# Nanobody mutations at a helical site on UPF0122 protein IAB14_05040

The site on UPF0122 protein IAB14_05040, from Eubacteriales, poses a mixed chemical problem: its helices expose isoleucine, leucine and alanine next to acidic and basic side chains. A binder has to cover the apolar surface without stripping water from charges it cannot pair. All structures and binding outcomes described here are computed, not measured.

Target sequence: MEREKDIRIGILNDYYGSMLTDYQREMVRLYYDRDLSLAEIAEQYGVSRQAVREVLVRSRQKLLEWEDRLHLLAKLASVADKIEALIDRTDDPVLTTALQAILAEVKDI

Starting nanobody: QVQLQESGGGLVQAGGSLRLSCAVSGITLSGTYMYWYRQAPGKQRELVAIILSVVIKRYADSAKGRFTISRDNTKNTVYLQMDNLKPEDTAVYYCNARKGSADYWGQGTQVTVSS

Structure prediction before any mutation:
């Protein structure tokens, strides 16, 4: 276990976690989002701490590799930044409302 | 040459607010993970918040509800708005940028919260 959890993994799990098994996705969520220890997760699932660690290591590696190859978060961030820039440049309230609606859809992905 | 420069730290009374700034040069914020970390005396450095975009942000539990990370791409600057400060928030706050395999750190800014 690292001294400091890499919060990026929780973010990646939000976007790529559907490509993990439900078990892997939930363990990542408990460890990175809910900040449970290996021991706490192991107790919940009735498995060893080492088994939890192995699942988390494998899941983290997959999540990082998928973003490195697919760039989903990088692409979503780029689109969101461009929409925000357009909102900042316009005074038209009809256009602003439409752009904000699009930005909200990007946020929900 | 990439440079990160923090500012906005200082002494503040408990319950008060501070806004930290991280001026970034040499890279654009678009596509760059930006982080705030802090390190209290005698403790390990800990993550406070991360931002990739206006819609992709996360906070450590200690920061949720009180701190807000944001960015201004036109000024190439990242901010940490810290509200309802507590003595336990006393630390040196560091800005960190990560893009691909590259990792860049600022010098830090001291935040001291008196009771």
């Amino acid at each position: 276990m690292e001294r400091e959890k890499d919060i990026r993994i929780g973010i990646l799990n939000d976007y790529y976690g559907s490509m993990l098994t439900d078990y892997q996705r939930e363990m990542v969520r408990l460890y990175y989002d809910r900040d449970l220890s290996l021991a706490e997760i192991a107790e919940q699932y009735g498995v060893s701490r080492q088994a939890v660690r192995e699942v988390l290591v494998r899941s983290r590696q997959k999540l990082l590799e998928w973003e490195d190859r697919l760039h989903l978060l990088a692409k979503l961030a780029s689109v969101a930044d461009k929409i925000e820039a357009l909102i900042d440049r316009t005074d038209d309230p009809v256009l602003t409302t439409a752009l904000q609606a699009i930005l909200a859809e990007v946020k929900d992905i | 040459q990439v440079q990160l420069q923090e500012s906005g730290g200082g002494l503040v009374q408990a319950g008060g607010s501070l806004r930290l700034s991280c001026a970034v040069s040499g890279i654009t914020l678009s596509g760059t993970y930006m982080y705030w970390y802090r390190q209290a005396p005698g403790k390990q450095r800990e993550l406070v918040a991360i931002i990739l975009s206006v819609v992709i942000k996360r906070y450590a539990d200690s920061a949720k509800g009180r701190f807000t990370i944001s960015r201004d791409n036109t000024k190439n600057t990242v901010y940490l708005q810290m509200d309802n400060l507590k003595p336990e928030d006393t630390a040196v706050y560091y800005c960190n940028a990560r893009k691909g395999s590259a990792d860049y750190w600022g010098q830090g800014t001291q935040v001291t919260v008196s009771s």

Numbering is sequential along each chain and follows no antibody scheme. Initially, the binder's CDR2 loop meets the target helices, and binder Tyr33 in CDR1 lies against target Arg8. Each round mutates the parent sequence, the best design so far.

Round 1. Y33F/L52T replaces binder Tyr33, which touches target Arg8, and Leu52, which touches target Leu73 and Ala77. The bottom line is much poorer predicted binding, and the parent sequence stays. No reliable complex emerges, so contacts cannot explain the loss, though threonine may be too short and polar for that apolar patch.

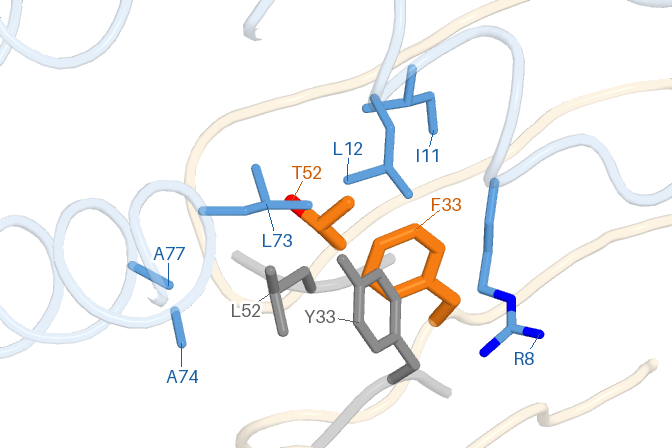
Y33F/L52T is shown near target Arg8, Leu73 and Ala77, with old side chains in gray, new ones in orange and target residues in blue. Only one of the repeated predictions is pictured each time, with dashes for its possible hydrogen bonds; only those that persist from model to model count as bonds in the text.

Round 2. L52Y/V55I changes binder Leu52, on target Leu73 and Ala77, and Val55, on target Ala80, Leu103 and Lys107. With these mutations, the complex is predicted to be more stable, and both are carried forward. The old contacts persist, while Tyr52 adds target Ala74 and Ile55 adds target Val106. Either larger side chain may help by covering more apolar surface.

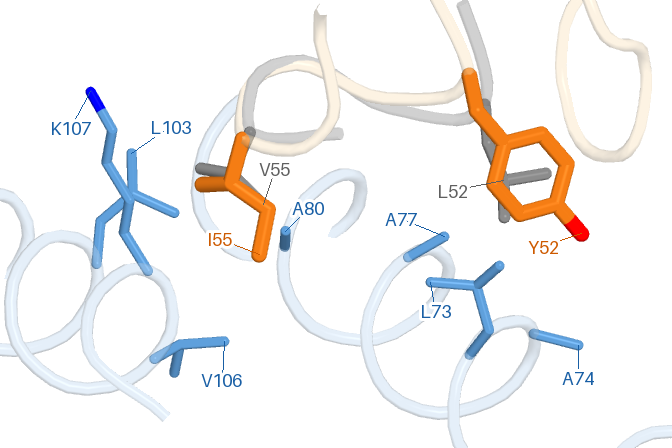
L52Y/V55I is shown with target Leu73, Ala74, Leu103 and Val106.

Round 3. Y52L/I56L/R98Y/G100F alters binder Tyr52 and Ile56, which share target Leu73 and Ala77; Arg98, which grazes target Glu4 to Asp6; and Gly100, which has no steady partner. This binder is predicted to engage the target far less tightly than the parent sequence does. Leu52 keeps only target Ala77, Leu56 trades target Ile11 and Leu73 for Tyr15, Tyr98 meets target Arg8, and Phe100 stays unengaged. Thinner CDR2 packing is a plausible cause.

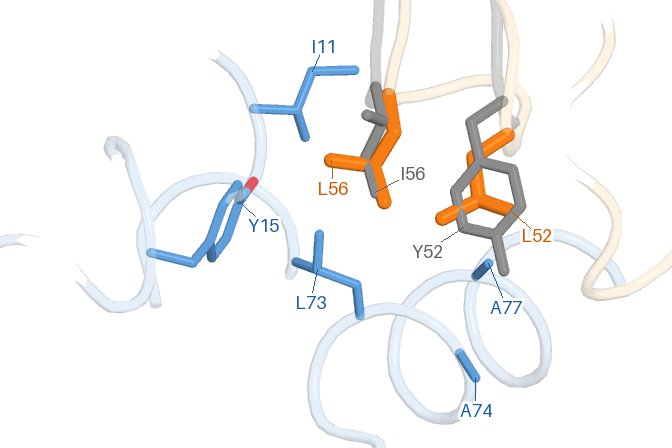
Y52L/I56L is shown with target Ile11, Tyr15, Leu73 and Ala77.

Round 4. Y35G/Y52N/S53N/I55E replaces binder Tyr35, which brushes target Asp6 and Arg8, and CDR2 residues covering target Leu73, Ala77, Ala80 and Leu103. Following these mutations, the target is expected to be bound far worse than by the parent sequence. The binder cannot be placed with confidence, perhaps because polar groups now face apolar surface.

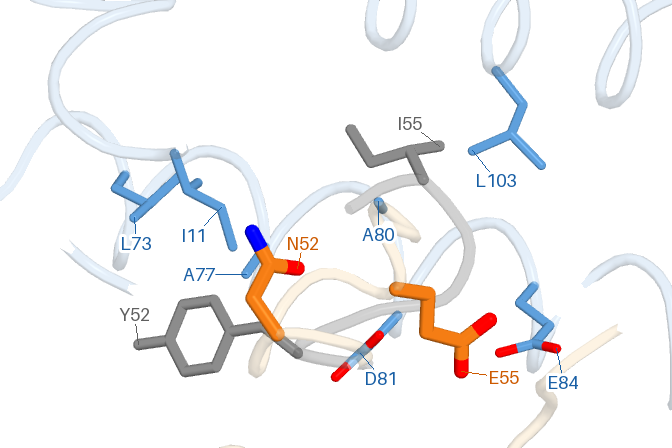
Y52N/I55E is laid onto the parent's pose beside target Leu73, Ala77, Ala80 and Leu103.

Round 5. Y35F/I55V/R58K/D103N changes binder Tyr35, lightly touching target Asp6 and Arg8; Ile55, on the patch around target Leu103; Arg58, paired with target Asp14 and Asp33; and the unengaged binder Asp103. Carrying these, the binder is predicted to attach more firmly, and it becomes the parent sequence. Phe35 settles against target Ile7 and Arg8, Val55 gives up target Val106, and Lys58 preserves the salt bridges and a hydrogen bond to the target Gly10 backbone. The binder's Gly100 backbone gains a hydrogen bond to target Arg8, so a closer fit there may contribute.

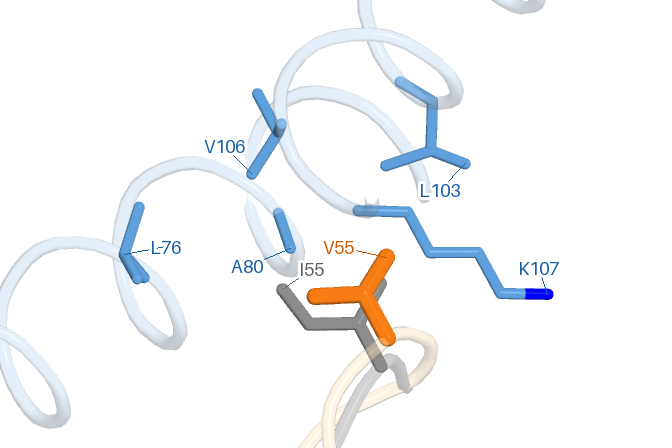
I55V is shown with target Ala80, Leu103, Val106 and Lys107.

Round 6. Y52W/I56M replaces binder Tyr52 and Ile56, both on target Leu73 and Ala77, with Ile56 also on target Tyr15. The net prediction is poorer binding. Trp52 shifts to target Ile11 and Met56 to target Leu76, Ala77 and Val106, so neither covers Leu73. Neighbouring contacts rearrange too, suggesting that the new shapes reseat the loop.

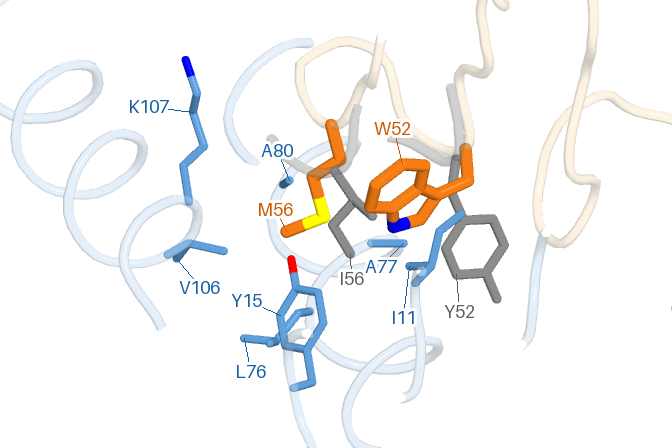
Y52W/I56M is shown with target Ile11, Leu76, Ala77 and Val106.

Round 7. R98K/G100W changes binder Arg98, against target Asp6 and the like-charged Arg8, and Gly100, whose backbone bonds to that arginine. Assuming the binder acquires both, the modelled complex is about as stable as before, and the parent sequence stays. Lys98 still touches target Arg8, and Trp100 keeps the backbone bond, which apparently does not require glycine.

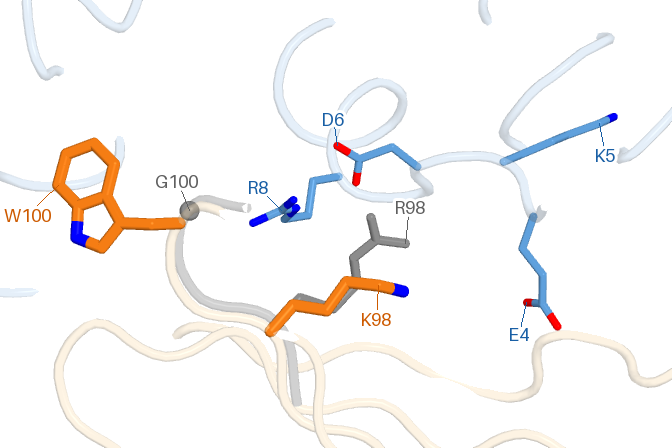
R98K/G100W is shown with target Asp6 and Arg8.

Round 8. S30G/Y33I/S53E/V54I alters binder Ser30, hydrogen-bonded to target Asp81; Tyr33, on target Arg8 and Ile11; Ser53, on target Ala77; and Val54, on target Ala80, Glu84 and Leu103. The resulting binder is computed to engage far less tightly than the parent sequence. Its placement is uncertain, but Glu53 may bring unwelcome bulk and charge toward target Asp81.

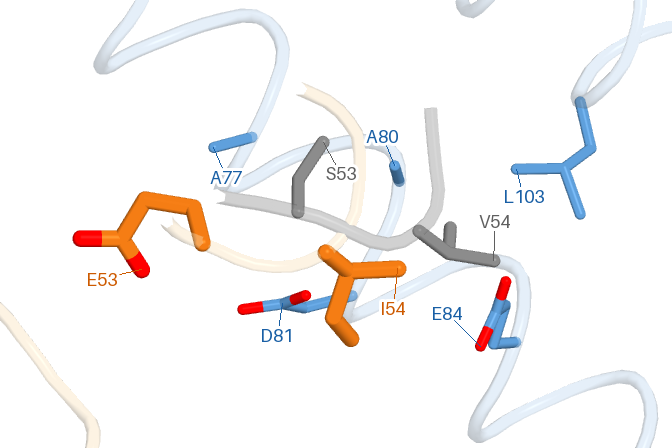
S53E/V54I is shown with target Ala77, Asp81 and Glu84.

Round 9. S30W/I50V/V55N/I56E replaces binder Ser30, bonded to target Asp81; Ile50, on target Ile7 and Ile11; Val55, on target Ala80, Leu103 and Lys107; and Ile56, on target Tyr15, Leu73 and Ala77. Afterward, the target is predicted to be bound far worse. Val50 retains only target Ile7, and Asn55 only target Lys107. Trp30 and Glu56 hydrogen-bond to target Ser78 and Tyr15 respectively, but Glu56 also approaches target Asp14. Lost packing and repulsion probably outweigh the new bonds.

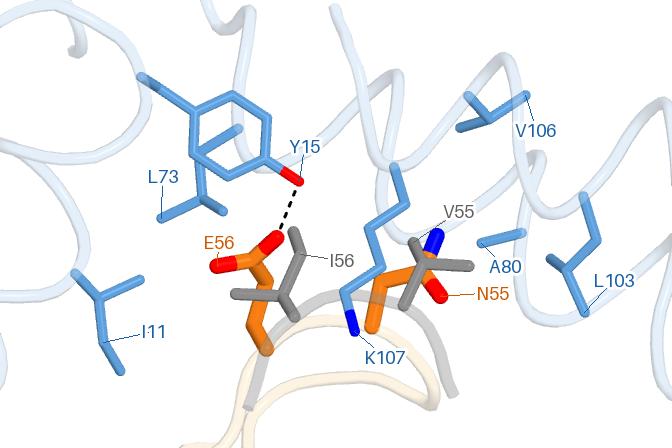
V55N/I56E is shown with target Ile11, Tyr15, Leu103 and Lys107.

Round 10. S30R/K58N changes binder Ser30, bonded to target Asp81, and Lys58, which links to target Gly10, Asp14 and Asp33. Carrying this pair, the binder is expected to attach much less firmly. Arg30 only grazes target Asp81, and Asn58 has no lasting contact. A short, neutral amide presumably cannot stand in for a long cation between the aspartates.

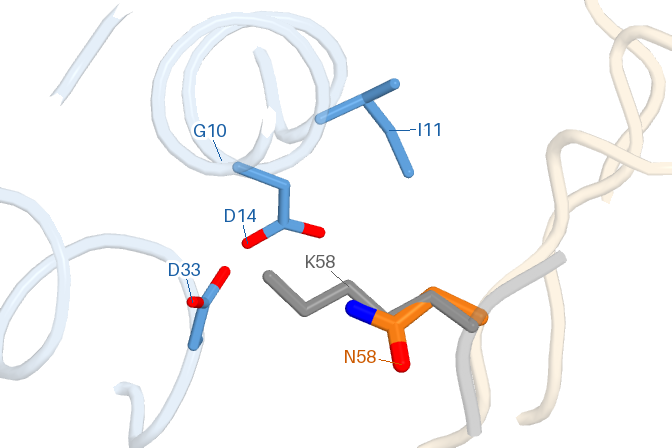
K58N is shown with target Gly10, Asp14 and Asp33.

Round 11. S53D/V54E/V55L/R98K alters binder Ser53, Val54 and Val55, which span target Ala77, Ala80, Glu84 and Leu103, and Arg98, on target Asp6 and Arg8. The computed verdict is much poorer binding, with no dependable pose. The new carboxylates may be repelled by target Asp81 and Glu84; R98K is a weaker suspect given round 7.

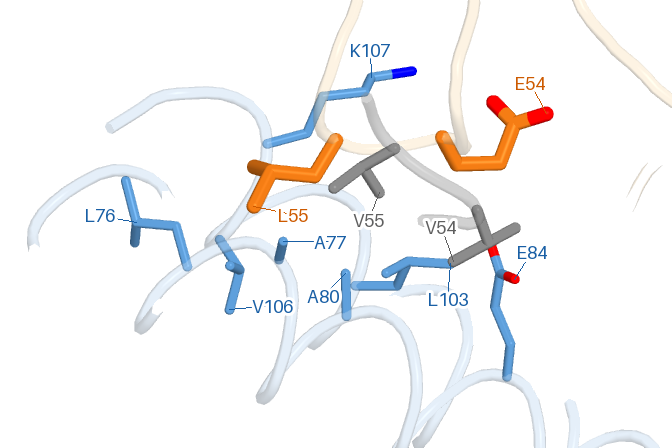
V54E/V55L is shown with target Ala80, Glu84, Leu103 and Lys107.

Round 12. V54T/R98Q replaces binder Val54, on target Ala80, Glu84 and Leu103, and Arg98, on target Asp6 and Arg8. With both in place, the complex is predicted to be less stable. Thr54 hydrogen-bonds to target Glu84 but leaves Ala80, while Gln98 scarcely reaches target Arg8 and the binder's Gly100 bond disappears. The new polar contact seemingly fails to repay these losses.

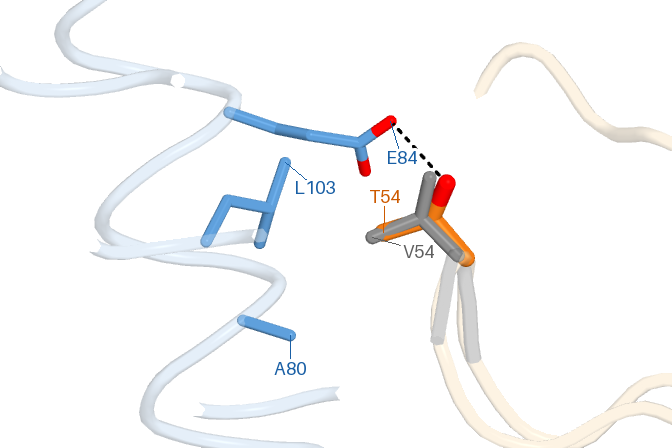
V54T is shown with target Ala80, Glu84 and Leu103.

Round 13. Y33F/S53N changes binder Tyr33, on target Arg8 and Ile11, and Ser53, on target Ala77. The binder bearing them is predicted to engage far less tightly than the parent sequence. No trustworthy structure shows why, although the space against target Ala77 may admit only a small residue.

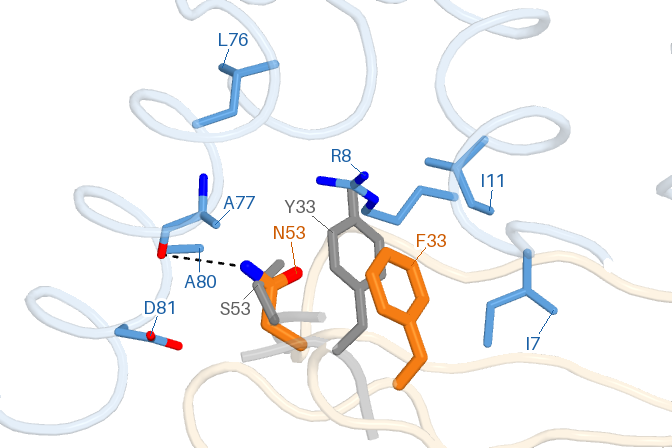
Y33F/S53N is shown with target Arg8, Ile11 and Ala77.

Round 14. V54L/R98N replaces binder Val54, on target Ala80, Glu84 and Leu103, and Arg98, on target Asp6 and Arg8. Following this change, modelled binding is far worse than for the parent sequence. Asn98 hydrogen-bonds to target Arg8, but Leu54 retains only target Glu84. Position 54 may therefore depend on shape as well as hydrophobicity.

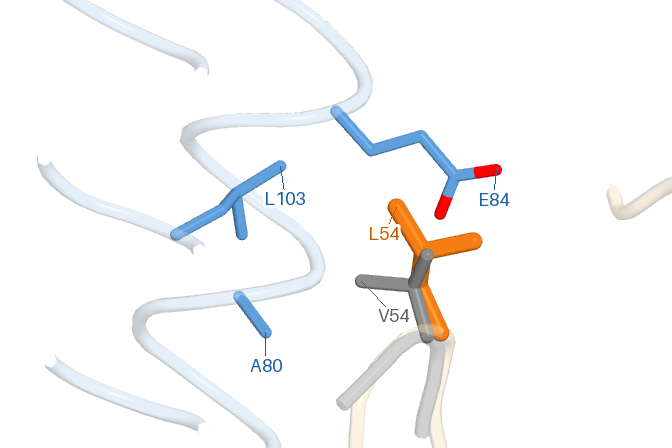
V54L is shown with target Ala80, Glu84 and Leu103.

Round 15. F35K/R98Q alters binder Phe35, on target Ile7 and Arg8, and Arg98, on target Asp6 and Arg8. Carrying both, the binder is predicted to attach more firmly, and it becomes the parent sequence. Lys35 has no steady partner, Gln98 hydrogen-bonds to target Asp6 while lying against Arg8, and binder Tyr37 meets target Glu4. Relief of repulsion with target Arg8 may help, but round 12 suggests that any benefit of R98Q depends on the accompanying mutation.

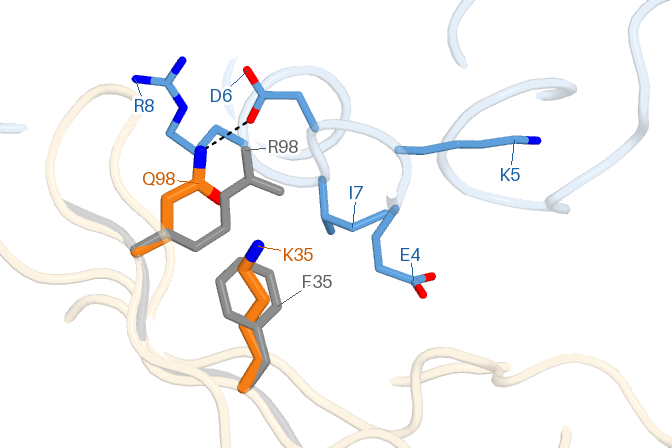
F35K/R98Q is shown with target Glu4, Asp6, Ile7 and Arg8.

Round 16. K35Y/Y52L/K57L/K99R changes binder Tyr52, on target Leu73 and Ala77, and three binder lysines without steady contacts. The overall result is much poorer predicted binding. Leu52 keeps the same partners, Leu57 and Arg99 remain unengaged, and Tyr35 touches target Ile7 and bonds to Asp6. Binder Gln98 loses its own bond to that aspartate, hinting at competition, but the contacts do not explain so large a drop.

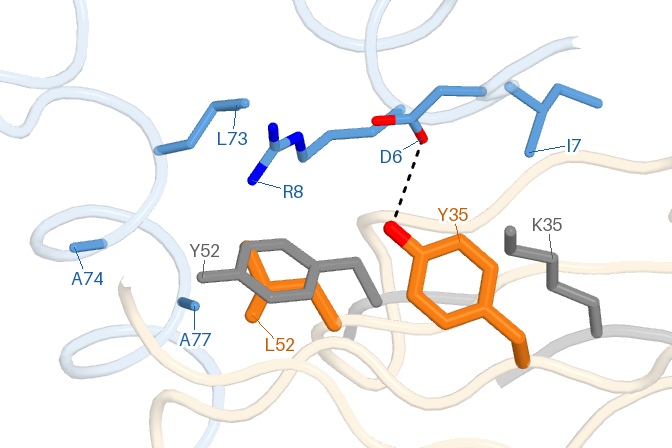
K35Y/Y52L is shown with target Asp6, Ile7, Leu73 and Ala77.

Round 17. Y33F/K35S/I50F/Q98Y replaces binder Tyr33 and Ile50, which together cover target Ile7, Arg8 and Ile11; the unengaged Lys35; and Gln98, bonded to target Asp6. Given these mutations, the complex is expected to be about as stable as before, and the parent sequence stays. Both phenylalanines cover target Ile7 and Ile11, and Ser35 skims Ile7. Tyr98 gains a hydrogen bond to target Arg8 as binder Gly100 loses one, so gains and losses may balance.

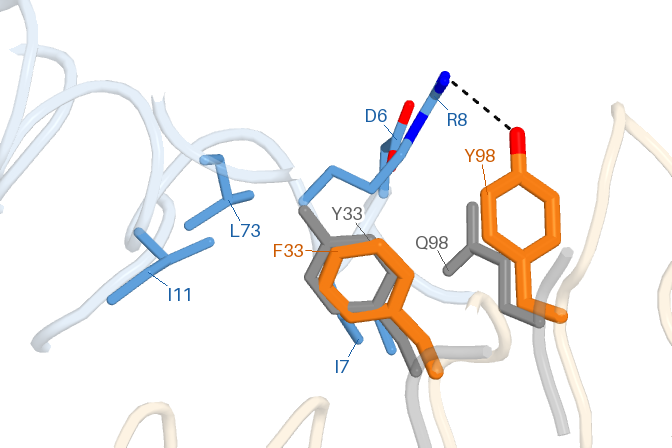
Y33F/Q98Y is shown with target Asp6, Ile7, Arg8 and Ile11.

Round 18. S30D/G100P changes binder Ser30, now only brushing target Asp81, and Gly100, backbone-bonded to target Arg8. This binder is predicted to engage far less tightly than the parent sequence. Asp30 sits near the like-charged target Asp81, Pro100 loses the bond, and binder Arg71 loses its salt bridge to target Glu84. Repulsion and proline's constrained backbone could both contribute.

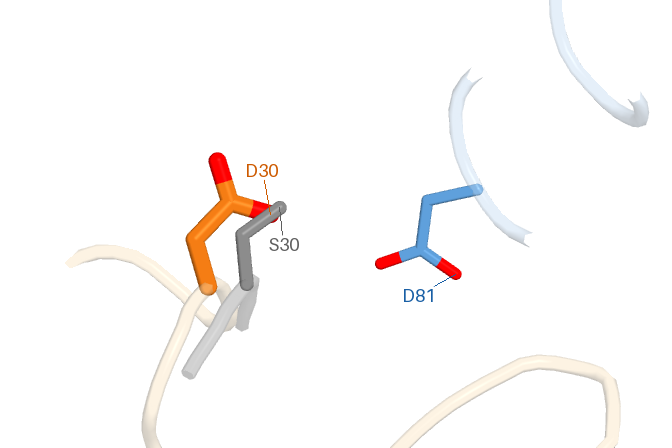
S30D is shown with target Asp81.

Round 19. K35W/Y52R/S53Y/Q98M alters the unengaged binder Lys35; Tyr52 and Ser53, which share target Ala77; and Gln98, on target Asp6 and Arg8. After these mutations, the target is expected to be bound far worse than by the parent sequence. No convincing arrangement is found, possibly because charge and bulk disrupt the fit around target Ala77.

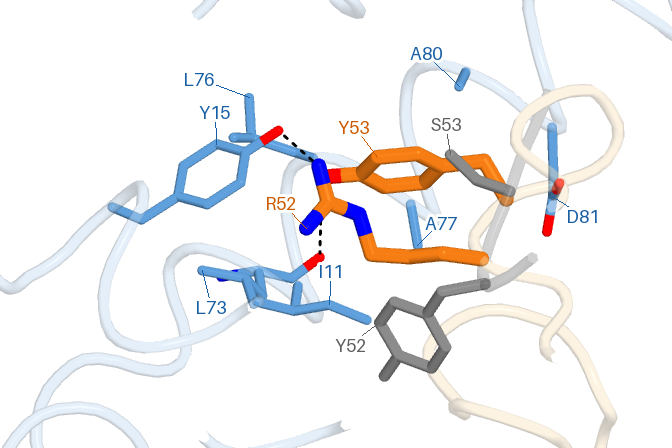
Y52R/S53Y is shown with target Leu73, Ala77 and Asp81.

The best design is that of round 15, which differs from the start by Y35K/L52Y/R58K/R98Q/D103N. It is predicted to bind far better than the starting nanobody, through a confidently modelled interface.

Final sequence: QVQLQESGGGLVQAGGSLRLSCAVSGITLSGTYMKWYRQAPGKQRELVAIIYSVVIKKYADSAKGRFTISRDNTKNTVYLQMDNLKPEDTAVYYCNAQKGSANYWGQGTQVTVSS

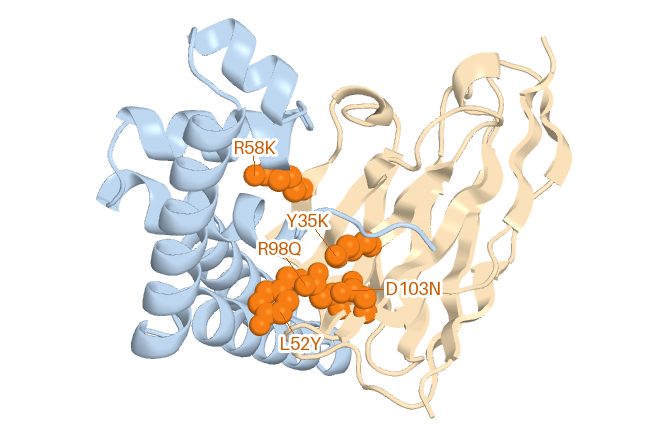
The whole final complex is shown with the target in pale blue, the binder in pale orange and side chains that differ from the start as orange spheres.

No mutation is tested alone, so preferences at single positions are inferences. The predictions favor a closely fitted CDR2 on the target's apolar surface: binder Tyr52 over target Leu73 and Ala77, a small Ser53 against target Ala77, Val54 and either valine or isoleucine at 55 on target Ala80 and Leu103, and Ile56 by target Ile11 and Tyr15. An aromatic residue at binder position 33 and a large hydrophobic one at 50 cover target Ile7, Arg8 and Ile11.

Around this core, the predictions favor lysine or arginine at binder position 58 for target Asp14 and Asp33, and a backbone at 100 able to bond to target Arg8. Binder Gln98, in combination with Lys35, suits target Asp6 and Arg8. In the binder's framework, Arg45 pairs with target Glu4, Asp61 with target Arg34, and Arg71 with target Asp81 and Glu84. The predictions disfavor binders with acidic residues at 30 or 53 to 56, larger residues at 53, a short neutral residue at 58 or proline at 100, as well as those that gain hydrogen bonds at the expense of CDR2 packing.